Substitutions at an antibody interface with a bacterial protein

The site considered here poses a problem of mixed chemistry. Methionine, proline and phenylalanine side chains lie among charged and amide groups on a largely helical surface, so a binder must cover nonpolar patches while accommodating polar neighbors. The target is a Pseudomonadota protein annotated as RNA signal recognition particle, and the binder is an antibody Fv.

Target sequence: MAYIDIFVAPVPSANREQYKKHCEIAAKLFKEYGAQDVVQCWGDDVPEGKVTSFPMAVKLKEGETVSSGWLIWPDKATRDAGMGKMMEDPRMQPDVNPMGFDGQRMIFGGFKNILES

Starting design: VH: QVQLVESGGGVVRPGRSLRLSCAASGFTFSDSSMNWVRQAPGKGLEWVAYIFYPTGSTYYRDSVKGRFTISRDDSKNTLYLQMNSLRTEDTAVYYCARAVYKKSKSGLLTRQMAVWGLGTTVTVSS VL: DIVMTQSPLSLSVTPGEPASISCRSSQSLQYLSWVTWLDWYLQKPGHSPQLLIYLASNRDSGVPDRFSGSGSGTEYTLKISRVEAEDVGVYYCMQSYIFPYTFGQGTKLEIK

Co-folded model of the target and the binder:
Amino acid sequence: MAYIDIFVAPVPSANREQYKKHCEIAAKLFKEYGAQDVVQCWGDDVPEGKVTSFPMAVKLKEGETVSSGWLIWPDKATRDAGMGKMMEDPRMQPDVNPMGFDGQRMIFGGFKNILES
Amino acid sequence: QVQLVESGGGVVRPGRSLRLSCAASGFTFSDSSMNWVRQAPGKGLEWVAYIFYPTGSTYYRDSVKGRFTISRDDSKNTLYLQMNSLRTEDTAVYYCARAVYKKSKSGLLTRQMAVWGLGTTVTVSS
Amino acid sequence: DIVMTQSPLSLSVTPGEPASISCRSSQSLQYLSWVTWLDWYLQKPGHSPQLLIYLASNRDSGVPDRFSGSGSGTEYTLKISRVEAEDVGVYYCMQSYIFPYTFGQGTKLEIK
Repeated sequence: MAYIDIFVAPVPSANREQYKKHCEIAAKLFKEYGAQDVVQCWGDDVPEGKVTSFPMAVKLKEGETVSSGWLIWPDKATRDAGMGKMMEDPRMQPDVNPMGFDGQRMIFGGFKNILES
Repeated sequence: QVQLVESGGGVVRPGRSLRLSCAASGFTFSDSSMNWVRQAPGKGLEWVAYIFYPTGSTYYRDSVKGRFTISRDDSKNTLYLQMNSLRTEDTAVYYCARAVYKKSKSGLLTRQMAVWGLGTTVTVSS
Repeated sequence: DIVMTQSPLSLSVTPGEPASISCRSSQSLQYLSWVTWLDWYLQKPGHSPQLLIYLASNRDSGVPDRFSGSGSGTEYTLKISRVEAEDVGVYYCMQSYIFPYTFGQGTKLEIK
């Protein structure tokens, strides 16, 4: 069954183009290392929430937009190996492929697929 | 079991060349990223060069860039460091080190220098 | 280049007492909030370096639990809860965040 990584990041709205360029390079590498799909999204209708929300989860600041996306992997073994290769790939070095956002406020997790309809 | 053994060190004059070898055994060499790290007498550790699996891309510290070449021969399970135009400041013990996958607390695999060779000594003096 | 600064550079410890070594980087070693590109190595007298702690806080296999690592951003600490004679050697922090990879100057630990 598929294995899914989901992430949410607070991106300065002015950095949308830099962020998109970062994501394009990252997506190519994720696919090279075995990801089946890579999707990147820009926040459009994201509720602010009272108890919790995407903006609260990433400590969104004024002038920032919530970005989200996911990676689809064929299985967890492929995902674990591929993420390891991504983390050490020199093309992902911060000075080579700058993110354009505060990576310390990004949240990320791996999920097993338990339902497809 | 897992083993890295360096050789090819020696005493040479400045401007000369040496080629260091690092023989690997006990693991799959062809899918390992590899490093050279050196240590001058009485000094600390200094990273020198890196060769990345799977692309084979190479990276060097600035002081050796253009003079040193890291390479590998997977059929011989051997890592190399070709050292040209040697200088007295290149005098050191040279270690090869294997990047070994380690699982982080978040569950992701990352590579760390967990396997080191015994070192080979290079002395550059006039 | 990222400069790694260790303190103290030399440490003399009574057996059974704790020891603490700090490492400061010239910039953050956290690309993402859950990955910290800081490792600790020990070089015992006459031996090759050995990995102790990776990604700031993870002990390598076979490393005694009296060793612990902590820190984030630009400040990191290696602690030994009770120093033993076999802990003698030189301790190095290293960053693998950005090329060139760089080590701290080393901290020599001796038994008093």

All structures are models, and every statement about binding is a prediction computed from them rather than a measurement. Binder residues are labeled heavy or light, with sequential numbering along each chain. Each mutant is made from the best design so far and compared with it.

Heavy F52H ranks about level with the starting design. Heavy Phe52, in CDR-H2, rests against target Glu88, Asp89 and Pro90, and histidine keeps the contacts with Asp89 and Pro90. A smaller, more polar ring appears adequate here but offers no advantage, so phenylalanine stays.

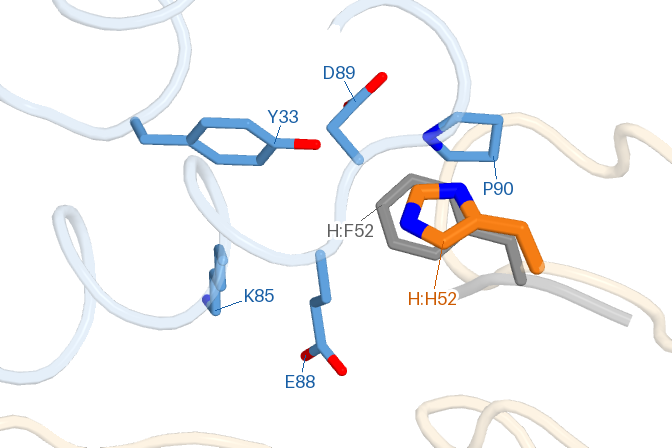
Heavy F52H is shown near target Glu88, Asp89 and Pro90, with the old side chain in gray, the new one in orange and target residues in blue. These views use one predicted model apiece and draw its polar contacts as dashes; a bond that most other predictions lack is treated as absent in the text.

Heavy F52R is predicted to destabilize the complex. Arginine cannot be placed reliably where phenylalanine lies against target Glu88, Asp89 and Pro90. Since histidine is tolerated, a flat ring probably suits this surface better than a long, flexible cation, despite the nearby acids.

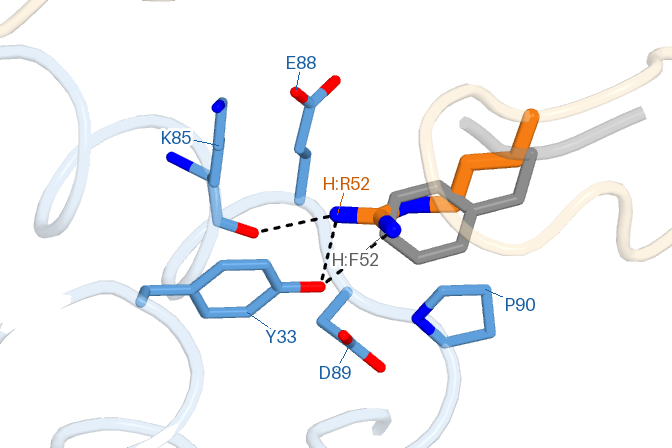
Heavy F52R is shown with target Lys85, Glu88, Asp89 and Pro90.

Light I98L, in CDR-L3, leaves predicted binding essentially unchanged. Leucine retains the isoleucine's contact with target Pro94 and also reaches target Asp95, while light Tyr97 and Phe99 lose their backbone hydrogen bonds to target Gln93. Gain and loss may offset each other, and the substitution is not kept.

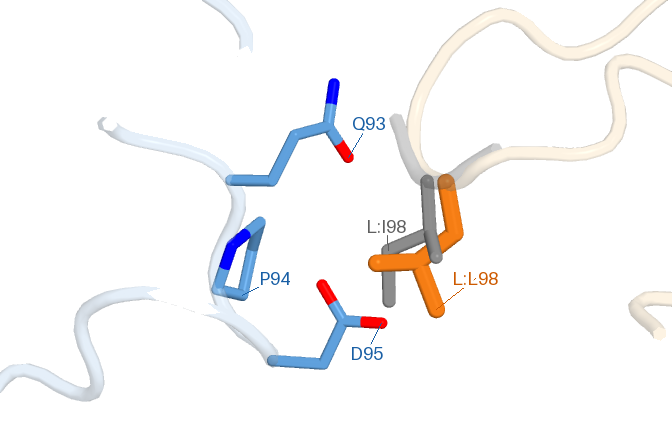
Light I98L is shown beside target Gln93, Pro94 and Asp95.

Heavy Y101W is expected neither to help nor to hurt. This CDR-H3 tyrosine lies over target Gly84, where the absence of a side chain exposes the helix backbone. The larger indole extends the contact to target Lys85, but light Tyr97 loses its backbone hydrogen bond to target Gln93. Tyrosine is retained.

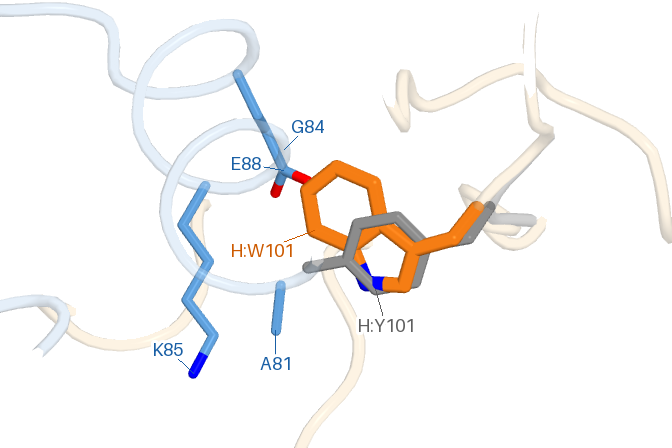
Heavy Y101W is shown with target Gly84, Lys85 and Glu88.

With heavy S33R, predicted affinity is lower. The serine, in CDR-H1, makes no persistent contact with the target, and the arginine's position is uncertain, so the contacts do not explain the result. There may simply be too little room for a large residue.

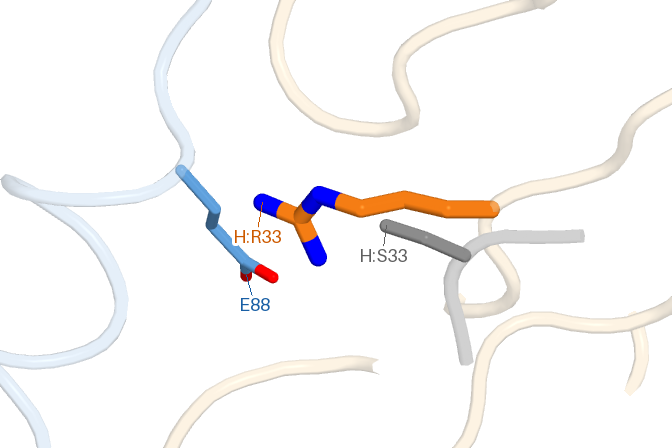
Heavy S33R is shown near target Glu88.

Heavy Y50R ranks lower than the starting design. The CDR-H2 tyrosine only grazes target Glu88, and the model finds no dependable arrangement for its replacement. Placing a positive charge near this carboxylate is apparently not enough to secure a useful ion pair.

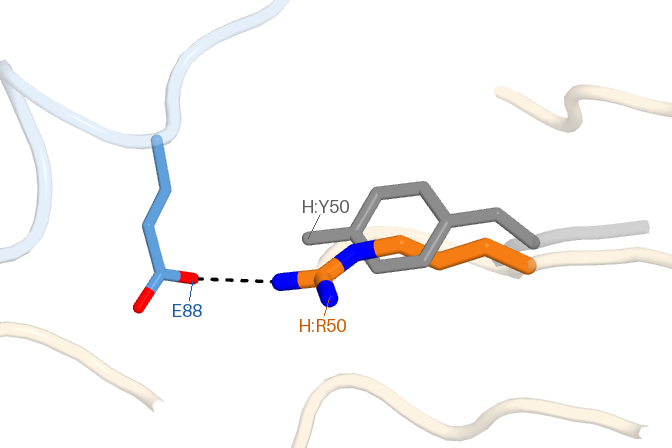
Heavy Y50R is shown with target Glu88.

For light L32K, predicted binding is much weaker. Light Leu32, in CDR-L1, nestles against target Met87 and Met106, whereas lysine has no well-defined placement. A likely reason is the cost of stripping water from an ammonium group among methionines, which offer no countercharge.

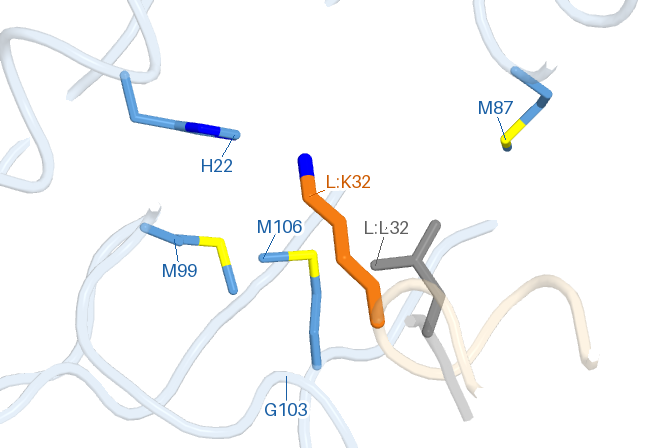
Light L32K is shown among target Met87, Met99, Gly103 and Met106.

Heavy L109W makes no appreciable difference to predicted affinity. Both residues touch target Asp80 from CDR-H3, but tryptophan lacks the leucine's main-chain hydrogen bond with target Gly84. Heavy Tyr53 gains contact with target Lys85, while heavy Leu108 parts from target Met83 and light Tyr97 loses its hydrogen bond to target Gln93. The added bulk seems only to redistribute contacts, and leucine stays.

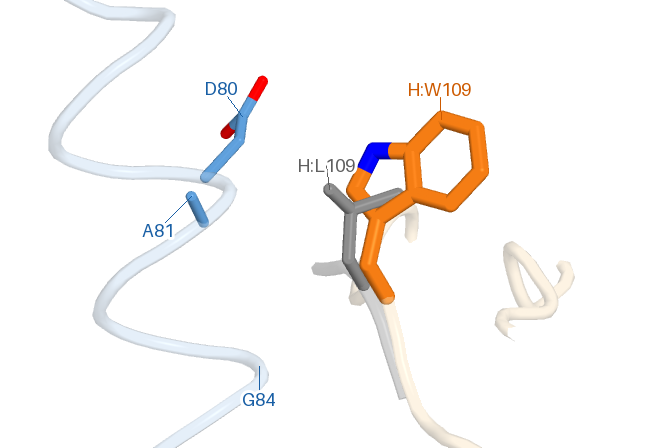
Heavy L109W is shown beside target Asp80, Ala81 and Gly84.

Light L32I ranks alongside the starting design, which remains the best design so far. Isoleucine keeps the contact with target Met106 and exchanges target Met87 for Gly103. Taken with the lysine mutant, this suggests that nonpolar character matters more here than the exact branching of the side chain.

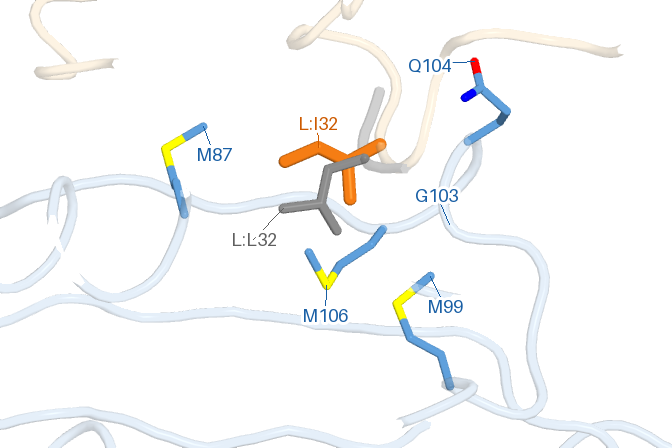
Light L32I is shown with target Met87, Gly103 and Met106.

Heavy R111S is predicted to stabilize the complex substantially. The CDR-H3 arginine forms a salt bridge with target Glu88; serine stays in contact and forms a hydrogen bond instead. Heavy Ser33 and Tyr101 now also hydrogen-bond to that glutamate. Farther away, light Ile98 gains contact with target Asp95, and light Tyr97 loses its bond to target Gln93. The small serine plausibly lets the carboxylate settle among neutral donors, an arrangement that can outweigh a flexible salt bridge. This mutant becomes the best design so far.

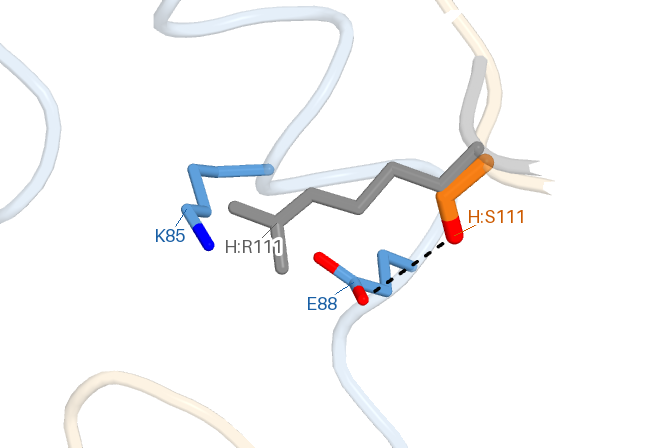
Heavy R111S is shown with target Lys85 and Glu88.

Heavy Y53L is expected to hurt binding. In the design carrying heavy Ser111, this CDR-H2 tyrosine lies against target Lys85 and makes a backbone hydrogen bond with it. Leucine holds no lasting contact with the target, which suggests that an aliphatic side chain cannot replace the tyrosine's reach, ring and hydroxyl.

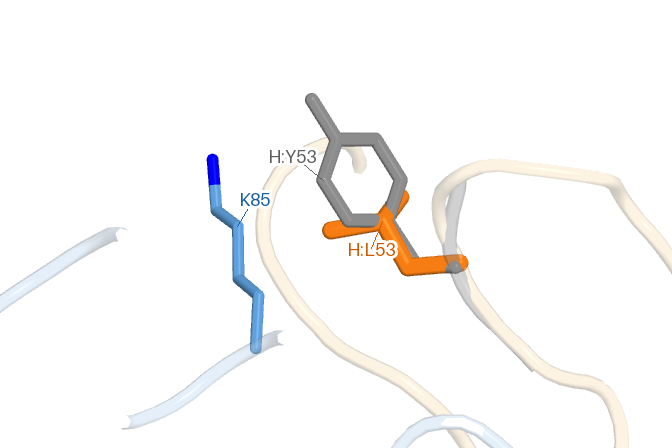
Heavy Y53L is shown beside target Lys85.

Light I98L, now in the heavy R111S background, has little effect on rank. Isoleucine already touches target Pro94 and Asp95, and leucine does the same. The isomers appear interchangeable in either background, and isoleucine is kept.

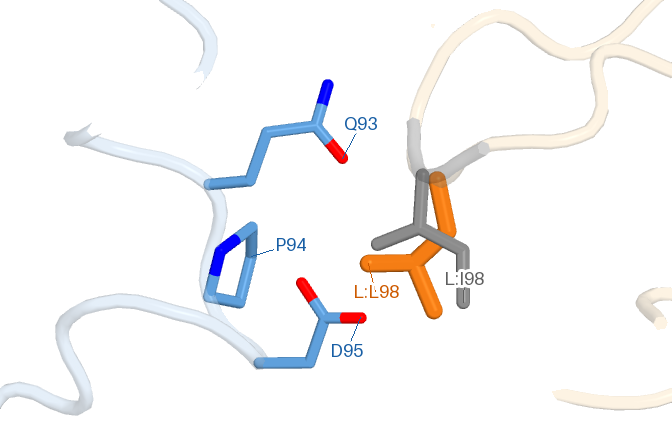
Light I98L is shown near target Gln93, Pro94 and Asp95.

With heavy A99N, predicted affinity is higher. The alanine, at the base of CDR-H3, scarcely reaches target Glu88, whereas asparagine forms a hydrogen bond to it. The short amide probably adds to the donors around the carboxylate without crowding them. The substitution is carried forward with heavy R111S.

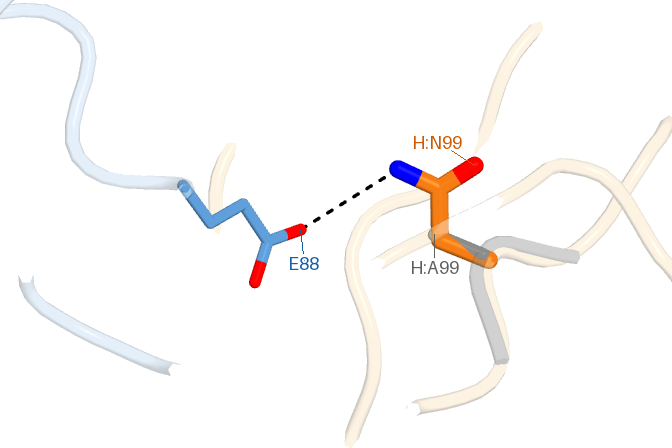
Heavy A99N is shown with target Glu88.

Heavy L108E weakens predicted binding and is set aside. The CDR-H3 leucine sits against target Phe108, which glutamate only brushes. Backbone hydrogen bonds also shift in CDR-L1: light Leu32 replaces light Gln30 as the partner of target Gln104, and light Ser33 bonds to target Gly103. These changes apparently cannot compensate for trading hydrophobic contact for a charge beside an aromatic ring.

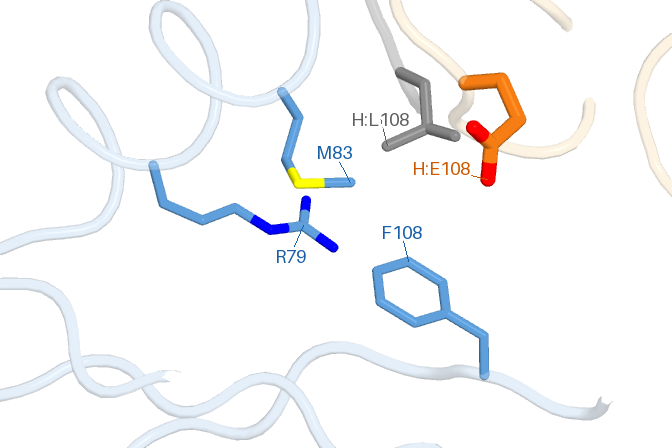
Heavy L108E is shown with target Arg79, Met83 and Phe108.

Light Q30D ranks higher than the best design so far and is kept. The CDR-L1 glutamine makes a backbone hydrogen bond to target Gln104; aspartate instead rests against that residue, and light Leu32 takes up a backbone bond to it. Light Tyr31 and Leu32 both gain contact with target Met87. Meanwhile, heavy Lys103 is no longer close to the like charge of target Lys76, heavy Tyr50 loses a hydrogen bond to target Glu88, and heavy Leu109 leaves target Asp80. The aspartate forms no salt bridge, so the benefit may be indirect, perhaps through better seating of its loop.

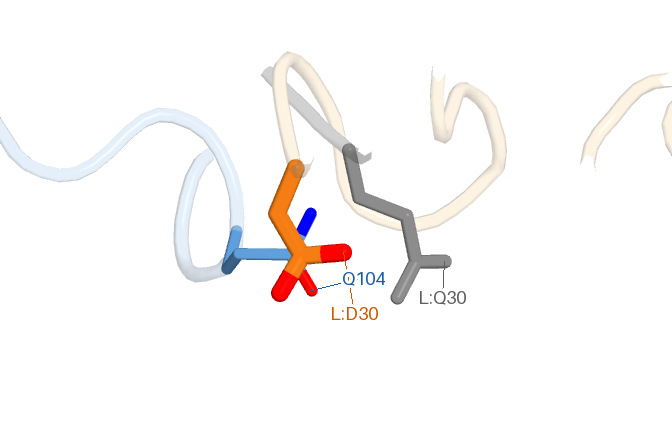
Light Q30D is shown beside target Gln104.

The best design overall combines heavy A99N/R111S with light Q30D. It ranks far higher than the starting design, and its interface is modeled with confidence.

Final design: VH: QVQLVESGGGVVRPGRSLRLSCAASGFTFSDSSMNWVRQAPGKGLEWVAYIFYPTGSTYYRDSVKGRFTISRDDSKNTLYLQMNSLRTEDTAVYYCARNVYKKSKSGLLTSQMAVWGLGTTVTVSS VL: DIVMTQSPLSLSVTPGEPASISCRSSQSLDYLSWVTWLDWYLQKPGHSPQLLIYLASNRDSGVPDRFSGSGSGTEYTLKISRVEAEDVGVYYCMQSYIFPYTFGQGTKLEIK

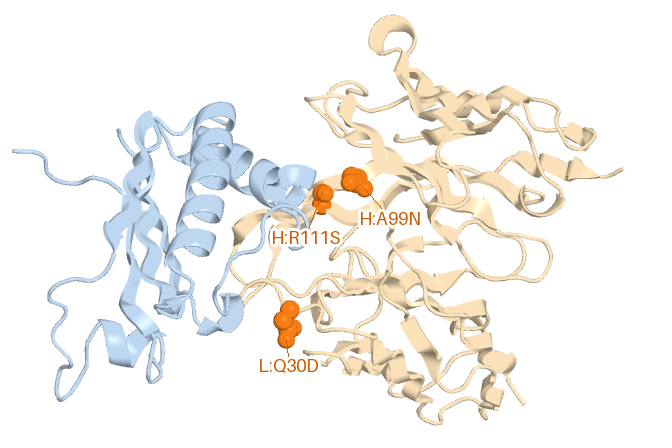
The final complex is shown with the target in pale blue, the binder in pale orange and the side chains that differ from the start as orange spheres.

Against this target, the predictions favor surrounding target Glu88 with neutral hydrogen-bond donors: small ones at heavy positions 33, 99 and 111, joined by heavy Tyr101. They favor a flat ring at heavy 52 against target Pro90, and tyrosine over leucine at heavy 53 beside target Lys85. The nonpolar surface calls for leucine or isoleucine at light 32, near target Met87, and a hydrophobic residue such as leucine at heavy 108, against target Met83 and Phe108. Light Tyr31, Trp34 and Trp37 also cover this surface, although no mutant tests them, and aspartate is preferred to glutamine at light 30.

The predictions disfavor arginine around target Glu88, whether at heavy 33, 50, 52 or 111, as well as charged side chains facing the target's methionines or Phe108. Enlarging heavy 101 or 109 to tryptophan brings no predicted gain in the starting design. A close fit of short polar groups appears to serve this site better than added bulk or simple pairing of opposite charges.